Reshaping a minibinder for a bacterial thermonuclease family protein

The target is a bacterial protein of the thermonuclease family, and the sequence used here may be just one domain of it.

Target sequence: MRLLKVLLLLLPLIGWSIELQPNHRYICYVAKVSDGDTIKCRFPYPVSERVETYPVRLIGIDTPETGVRKKNTGKQAREMEEIAEDYYRKRVDIDRRDVVKMGLEAKRFVENLLKEVYVVVVETDVQPTDRYGRILGYVWLPDGRMLNEEIICHGYALPLTVPPNVKYKDLFLKCFRKAVEERKGLWGELAR

Its binding site is mostly beta strands and their adjoining loops, with nonpolar and charged side chains close together. The starting binder is a helical protein of 63 residues that meets this surface with its first and third helices and its N-terminal loop.

Starting binder: PSDDMSDDLLKLFYKLDSAFSKLSDASKENDEKLIKEYKKLKKNFSSDEAKDLDFLYSVFMKR

A model of the two together, with the target as the first chain:
């Protein structure tokens, strides 16, 4: 009877995804850069027995897609054309392959940032996960920088504000505007 | 980037997680207890490992 009760209490913890708390901090080991706004982390606690690494989607930013077939790739092309017109008074024709090229540049920027980094801290906001099972986070680096901030401040991302996760919204908007005005990263290519 | 961590890296990672939990609990009380807990934990970390502990400690000092 006692062994069965202990086993039943342990089974739910082993068999369930760990519920991440809002406004909380978690250490993780950086296993892979998936693209410019998504990394894979290993956490010290299992989320699934079959998966040791979990996608962490960077809150507040949207890097260009690395896949031509994705729905968002066409939307991003239009958004970048609007930025070129609004900030540079230029009409540019951006196709899906151009977006993918820029997405690979953003991914490479993140890979270079994380080259010697293995332990990071993921900070959750009001909503810790999305409907696709991704962890939504701000990623803090050992030198005190925020990965999300570094990406958008260096001109590799559009701002993407999705309530309720708005803690650093004003910071990212300021960085984005400055990066576009200073023609950093991807925006330097569009400005030419 | 491997899906597998070395056994030594895994041991360090779980050691860091344990320390992070203790620092988190201490920080909820006050800065004096956070500083005390950090100094206590640091005695069990090698010089190579201490940089990682210092990073985790800094997360709570930036609040």
């Amino acid at each position: 009877m006692r062994l069965l009760k202990v086993l039943l209490l342990l089974l739910p913890l082993i068999g369930w995804s760990i519920e991440l708390q809002p406004n909380h901090r978690y250490i993780c080991y950086v296993a892979k850069v998936s693209d410019g706004d998504t990394i894979k982390c290993r956490f010290p606690y299992p989320v699934s027995e079959r998966v040791e690494t979990y996608p962490v989607r960077l809150i507040g930013i949207d890097t260009p897609e690395t896949g031509v077939r994705k729905k968002n790739t066409g939307k991003q092309a239009r958004e970048m054309e609007e930025i070129a017109e609004d900030y540079y008074r230029k009409r540019v024709d951006i196709d899906r392959r151009d977006v993918v090229k820029m997405g690979l540049e953003a991914k490479r920027f993140v890979e270079n940032l994380l080259k010697e980094v293995y332990v990071v801290v993921v900070e959750t906001d009001v909503q810790p996960t999305d409907r696709y099972g991704r962890i939504l986070g701000y990623v803090w680096l050992p030198d005190g920088r925020m990965l999300n901030e570094e990406i958008i401040c260096h001109g590799y991302a559009l701002p993407l504000t999705v309530p309720p996760n708005v803690k650093y919204k004003d910071l990212f908007l300021k960085c984005f505007r400055k990066a576009v005005e200073e023609r950093k990263g991807l925006w330097g290519e569009l400005a030419r | 980037p491997s899906d597998d961590m070395s056994d030594d890296l895994l041991k360090l990672f779980y050691k860091l997680d344990s320390a992070f939990s203790k620092l988190s609990d201490a920080s909820k009380e006050n800065d004096e207890k956070l500083i005390k807990e950090y100094k206590k934990l640091k005695k069990n970390f090698s010089s190579d490992e201490a940089k990682d502990l210092d990073f985790l400690y800094s997360v709570f000092m930036k609040r």

All structures and binding effects here are computed, so experiments might tell a different story. Each design is built on the best one so far, called the reference, and compared with it.

Problem: Is proline in place of the binder's Arg63 a predicted gain-of-affinity substitution?

Solution: No, predicted affinity is essentially unchanged, and the reference stays. This is the last residue of the chain, and neither side chain makes lasting contact with the target. Losing a charge and stiffening the backbone here appear to cost little.

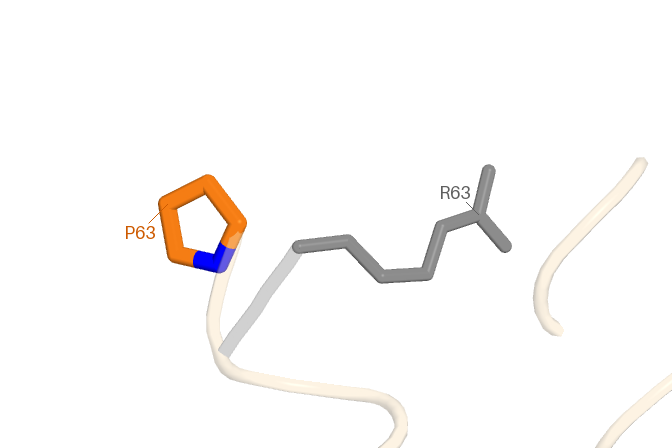
Proline in place of Arg63, with the old binder laid onto the new pose, the old side chain gray and the new one orange; target residues, blue in these close-ups, are too distant to appear. Only one of the repeated predictions is pictured each time, with dashes for its possible hydrogen bonds; the text counts only contacts that most of the models share.

Problem: Where does the design with isoleucine in place of the binder's Phe55 land relative to the reference?

Solution: Far below it in predicted binding, so phenylalanine stays. From the third helix, Phe55 rests against the target's Val119, Val120, Val121, Trp140, Leu141 and Pro142. With isoleucine, no reliable binding pose emerges. Both residues are hydrophobic, but a smaller, branched side chain probably cannot cover this broad patch as a flat ring does.

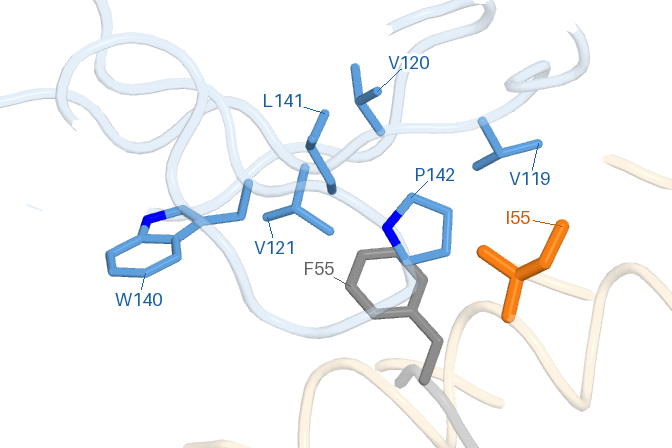
Isoleucine in place of Phe55, with the target's Val119 to Val121 and Trp140 to Pro142.

Problem: Should methionine in place of the binder's Leu12, valine in place of Phe55 and asparagine in place of Lys62 go into the affinity-maturation round?

Solution: No; together they seem to undermine predicted binding severely. The design has no dependable pose and is dropped. In the reference, Leu12 only grazes the target's Tyr118 and Lys62 its Gly144, while Phe55 covers the nonpolar patch. Valine is the natural suspect, being even smaller than isoleucine, but the other substitutions may share the blame.

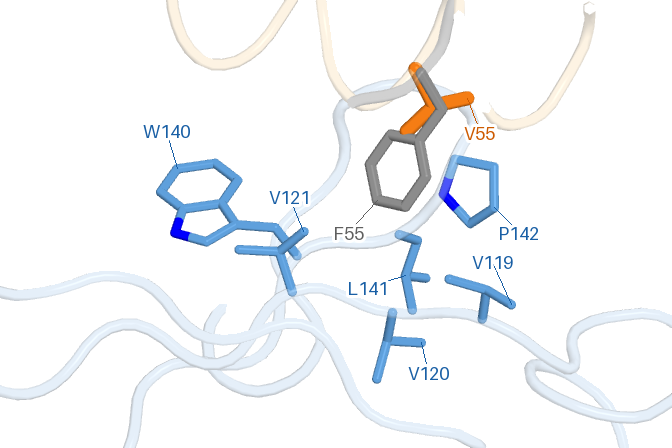
Valine in place of Phe55, laid onto the earlier design's pose, with the target's Val119 to Val121 and Trp140 to Pro142.

Problem: Is arginine in place of the binder's Lys62 expected to raise affinity?

Solution: No, computed affinity stays about level, and lysine is retained. Arginine keeps the positive charge on the third helix and brushes the target's Trp140 as well as Gly144. Elsewhere, the binder's Pro1 settles against the target's Val30, Leu114 and Lys115. These added contacts bring no evident benefit.

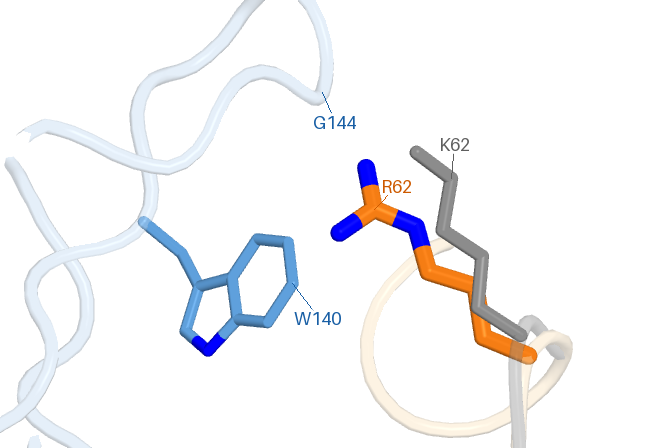
Arginine in place of Lys62, with the target's Trp140 and Gly144.

Problem: Where does isoleucine in place of the binder's Leu16 put the design relative to the reference?

Solution: Far below it in modelled binding, and leucine stays. Leu16, in the first helix, only skims the target's Ile27 and Val119, yet its isomer leaves the binder without a convincing pose. Such light contacts do not explain the loss. Isoleucine branches closer to the backbone, which might disturb the helix or the binder's internal packing.

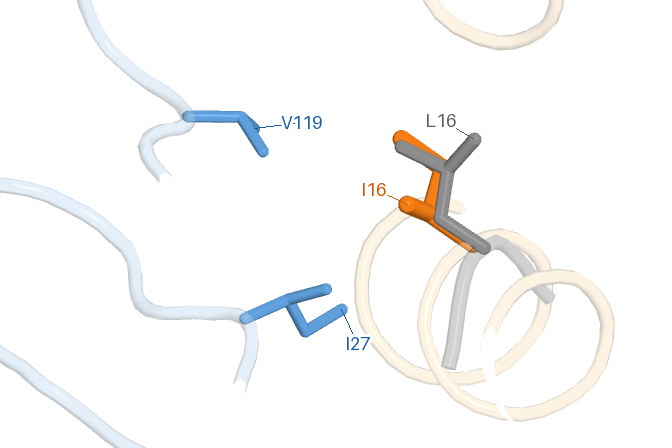
Isoleucine in place of Leu16, laid onto the earlier design's pose, with the target's Ile27 and Val119.

Problem: Should aspartate in place of the binder's Met5, glutamate in place of Leu10 and leucine in place of Phe13 go forward?

Solution: No; the set is predicted to weaken binding greatly, leaving no trustworthy pose. In the reference, Met5 of the N-terminal loop lies against the target's Tyr29 and Arg42. In the first helix, Phe13 spans the target's Ile27, Cys28, Tyr29, Arg42 and Pro44, while Leu10 has no regular partner. Shrinking the ring and making Met5 short and charged could both remove useful packing, but their effects cannot be separated.

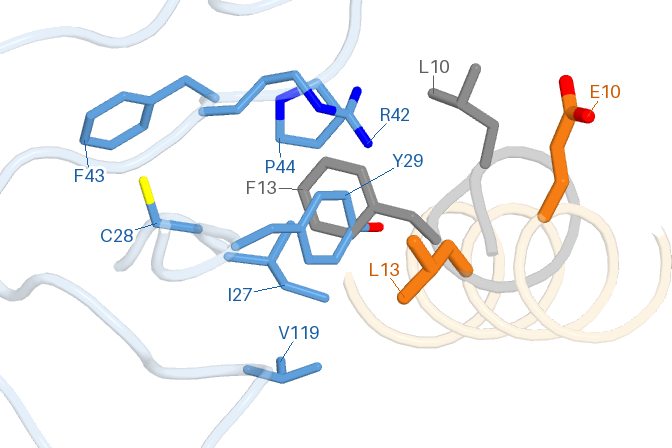
Leucine in place of Phe13 and glutamate in place of Leu10, with target residues including Ile27, Tyr29, Arg42 and Pro44.

Problem: Is glutamate in place of the binder's Asp3 a predicted gain-of-affinity substitution?

Solution: Yes, predicted affinity improves, and this design becomes the reference. Asp3, in the N-terminal loop, only grazes the target's Arg42. Glu3 lies against the target's Lys32 and forms a salt bridge with it, along with a backbone-to-backbone hydrogen bond to Ala31 and a backbone-mediated one to Arg42.

The pose also shifts. The binder's Pro1 meets the target's Val30 and Leu114, and its Ser2 makes a backbone hydrogen bond to the target's Tyr29. Glutamate carries the same charge one carbon farther out, and that reach plausibly helps the loop settle.

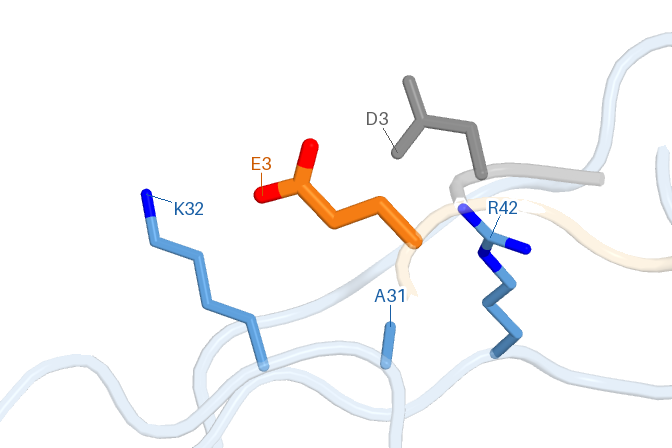
Glutamate in place of Asp3, with the target's Ala31, Lys32 and Arg42.

Problem: Where does the design with isoleucine in place of the binder's Val59 land relative to the reference?

Solution: Above it in computed binding, making it the new reference. Val59 sits one helical turn from Phe55, against the target's Arg25 and Val121. Isoleucine keeps those partners and also reaches Trp140, so its extra carbon seems to fill spare room. The gain comes despite losses elsewhere: the binder's Ser2 gives up its hydrogen bond to the target's Tyr29, and its Leu9 and Asp52 lose their packing and hydrogen bond, respectively, with the target's Tyr118.

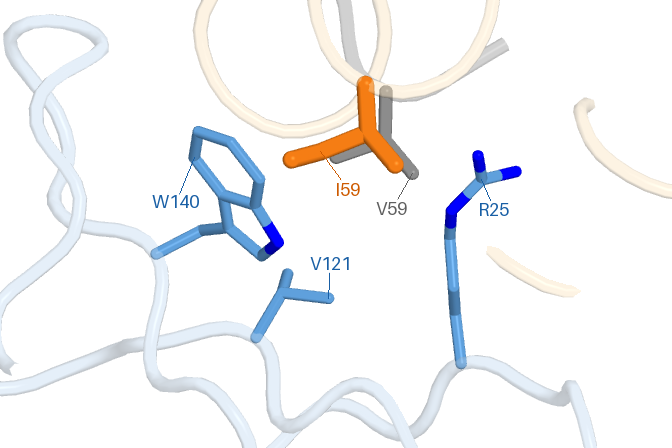
Isoleucine in place of Val59, with the target's Arg25, Val121 and Trp140.

Problem: Should alanine in place of the binder's Lys22 go into the affinity-maturation round?

Solution: It is optional; predicted binding seems unaffected, and the reference keeps lysine. Alanine suits a helix, but neither residue at this first-helix position engages the target consistently, so there is little to win or lose.

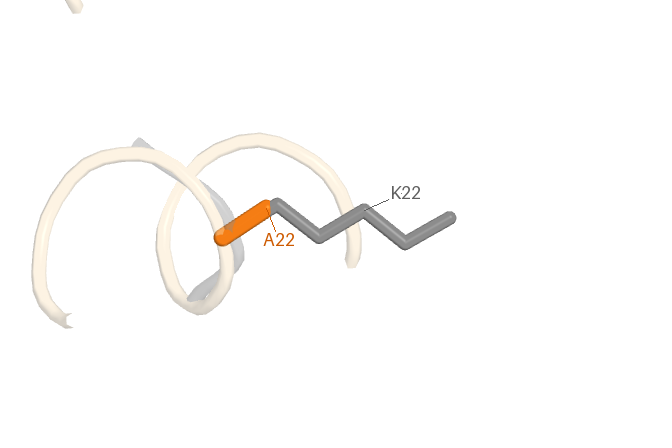
Alanine in place of Lys22, with no target residue near enough to show.

Problem: Is asparagine in place of the binder's Leu9 expected to raise affinity?

Solution: Yes, modelled affinity rises, and the design takes over as the reference. Leu9, in the first helix, now rests on the target's Tyr29, whereas the polar asparagine hardly reaches it. Meanwhile, the binder's Ser2 gains a backbone-to-backbone hydrogen bond with the target's Val30. The local contact does not explain the gain, though loosening it may let the N-terminal loop lie better along the strand.

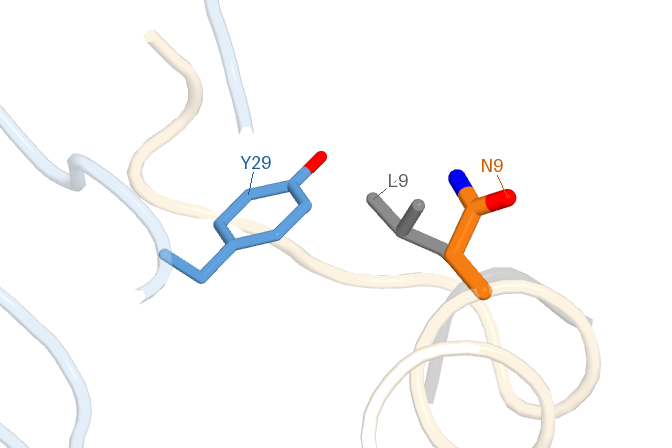
Asparagine in place of Leu9, with the target's Tyr29.

Problem: Where does asparagine in place of the binder's Asp4 put the design relative to the reference?

Solution: On par in predicted binding, so aspartate stays. Both versions of this loop residue make only glancing contact with the target's Arg42. Since removing the negative charge changes little, any attraction to that arginine is probably minor.

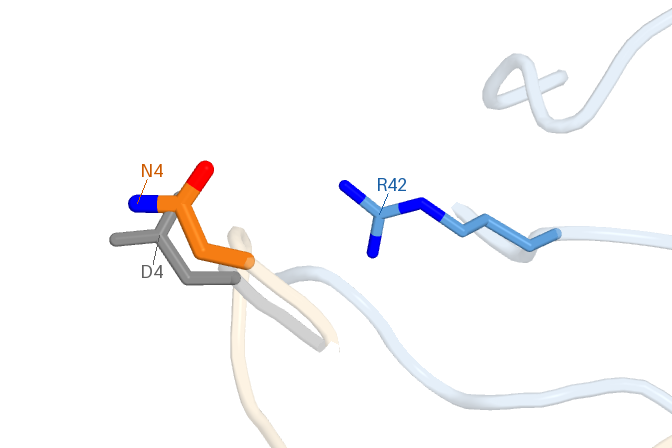
Asparagine in place of Asp4, with the target's Arg42.

Problem: Should alanine in place of the binder's Lys22 go forward now that the reference carries Asn9?

Solution: It is again optional; computed binding is about the same, and it is not adopted. Position 22 still has no persistent partner on the target. The binder's Phe13 picks up contact with the target's Phe43, without apparent benefit.

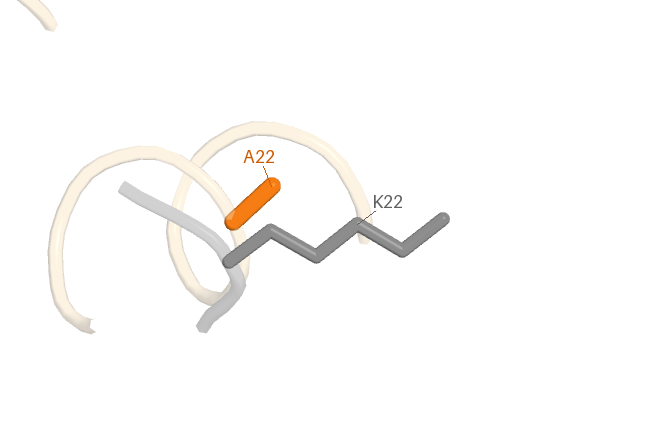
Alanine in place of Lys22 in the Asn9 background, with no target residue within drawing range.

Problem: Are histidine in place of the binder's Asp17, aspartate in place of Ser18 and leucine in place of Asp52 predicted to raise affinity together?

Solution: No, they reduce predicted affinity, and the reference stands. In the first helix, His17 lies against the target's Ile27 and Pro44 just as Asp17 does, and position 18 stays clear of the target either way. In the third helix, Leu52 trades aspartate's faint contact with the target's Val119 for packing against Pro142. These contacts do not account for the decline. Aspartate is a poor helix former and could be a burden at position 18, but it is not tested alone.

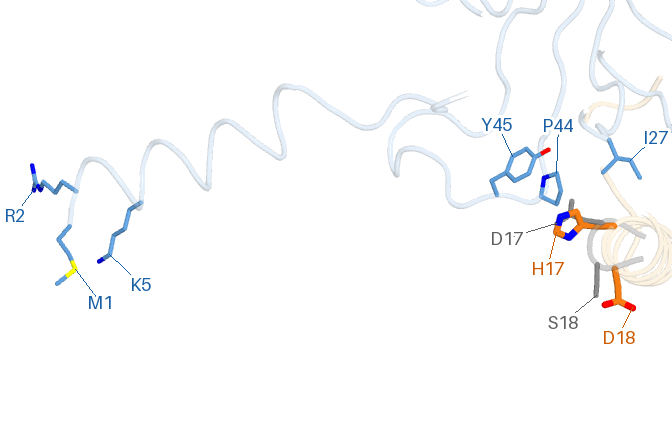
Histidine in place of Asp17 and aspartate in place of Ser18, with target residues including Ile27, Pro44 and Tyr45.

Problem: Where does the design with histidine in place of the binder's Asp17, leucine in place of Asp52 and glutamine in place of Phe60 land relative to the reference?

Solution: Above it in predicted binding, and all three substitutions enter the new reference. His17 again keeps the target's Ile27 and Pro44 as partners. Leu52 now rests on both Val119 and Pro142 of the target, nonpolar neighbors that should suit leucine better than a charged aspartate. Gln60, in the third helix, brushes the target's Arg25 as lightly as Phe60 does.

His17 and Leu52 also appear in the previous design, so they do not guarantee a gain. The difference could come from keeping Ser18, introducing Gln60, or both.

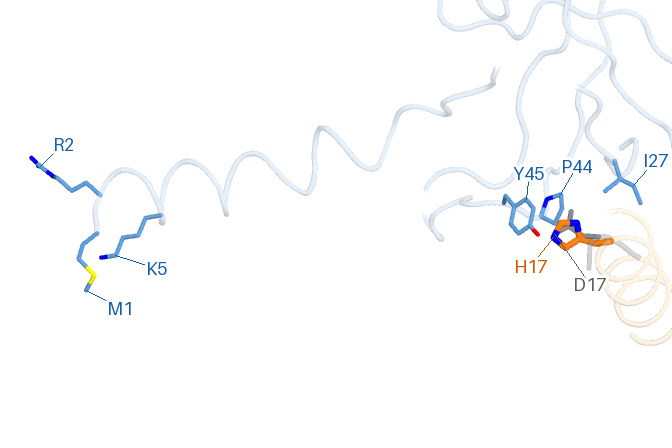
Histidine in place of Asp17, with target residues including Ile27, Pro44 and Tyr45.

Problem: Should aspartate in place of the binder's Ser2, serine in place of Lys62 and glutamine in place of Arg63 go into the affinity-maturation round?

Solution: They are optional; modelled binding seems unaffected, so the reference is kept. Ser2 makes backbone hydrogen bonds with the target's Val30, Ala31 and Arg42 and leans on Tyr118. Asp2 keeps only the Val30 bond, but packs against and hydrogen-bonds to Tyr29. The binder's Asn9 also closes on that tyrosine, while its Glu3 loses the Lys32 salt bridge and the Arg42 bond.

At the other end, Ser62 gives up lysine's light contacts with the target's Trp140 and Gly144, and Gln63 rests against the target's Arg25, where Arg63 has a backbone hydrogen bond. The gains and losses may roughly cancel.

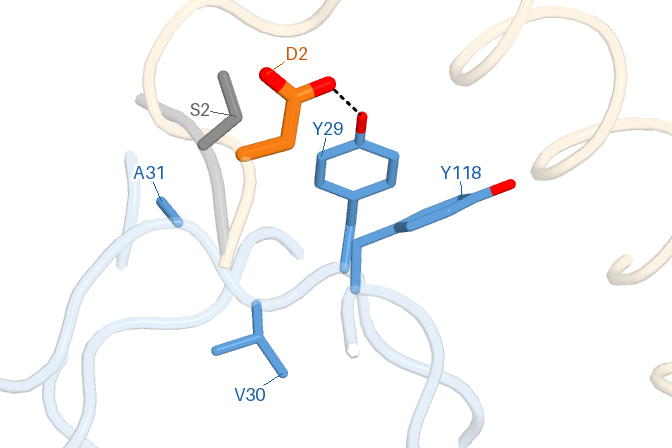
Aspartate in place of Ser2, with the target's Tyr29, Val30, Ala31 and Tyr118.

The best design overall carries Glu3, Asn9, His17, Leu52, Ile59 and Gln60. It is predicted to bind far better than the starting binder, and its interface is modelled with confidence.

Final binder: PSEDMSDDNLKLFYKLHSAFSKLSDASKENDEKLIKEYKKLKKNFSSDEAKLLDFLYSIQMKR

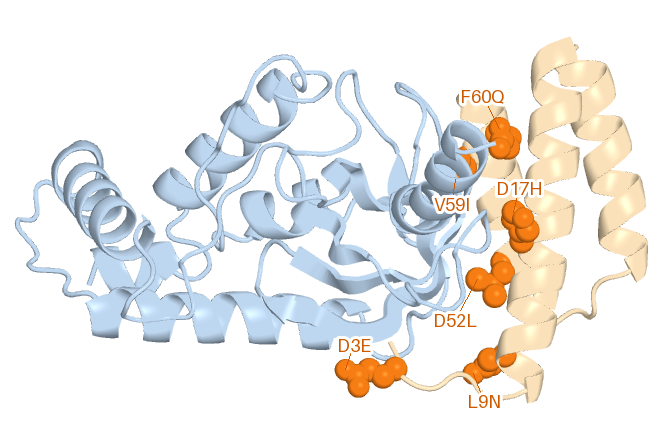
The final complex, with the target pale blue, the binder pale orange and the side chains that differ from the start as orange spheres.

For this target, the predictions favor a broad nonpolar contact built around aromatic rings. The binder's Phe55 covers the target's Val120, Val121 and Trp140 to Pro142, flanked by isoleucine at position 59 and, with less direct evidence, leucine at 52. The binder's Phe13 and Phe20 lie along the target strand from Arg25 to Tyr29, with His17 and Leu56 also meeting the target's Ile27, though none of these is tested singly.

At the edge, the predictions favor an N-terminal loop that hydrogen-bonds to the backbone of the target's Val30 and Ala31. Glutamate suits binder position 3, near the target's Lys32, although the salt bridge itself may be dispensable, and asparagine is preferred to leucine at position 9. Binder positions 4, 22, 62 and 63 tolerate the substitutions tried. The ones to avoid are smaller branched residues in place of Phe55 and isoleucine in place of Leu16. Those that fare poorly only in combination, including aspartate in place of Met5 or Ser18 and leucine in place of Phe13, call for caution.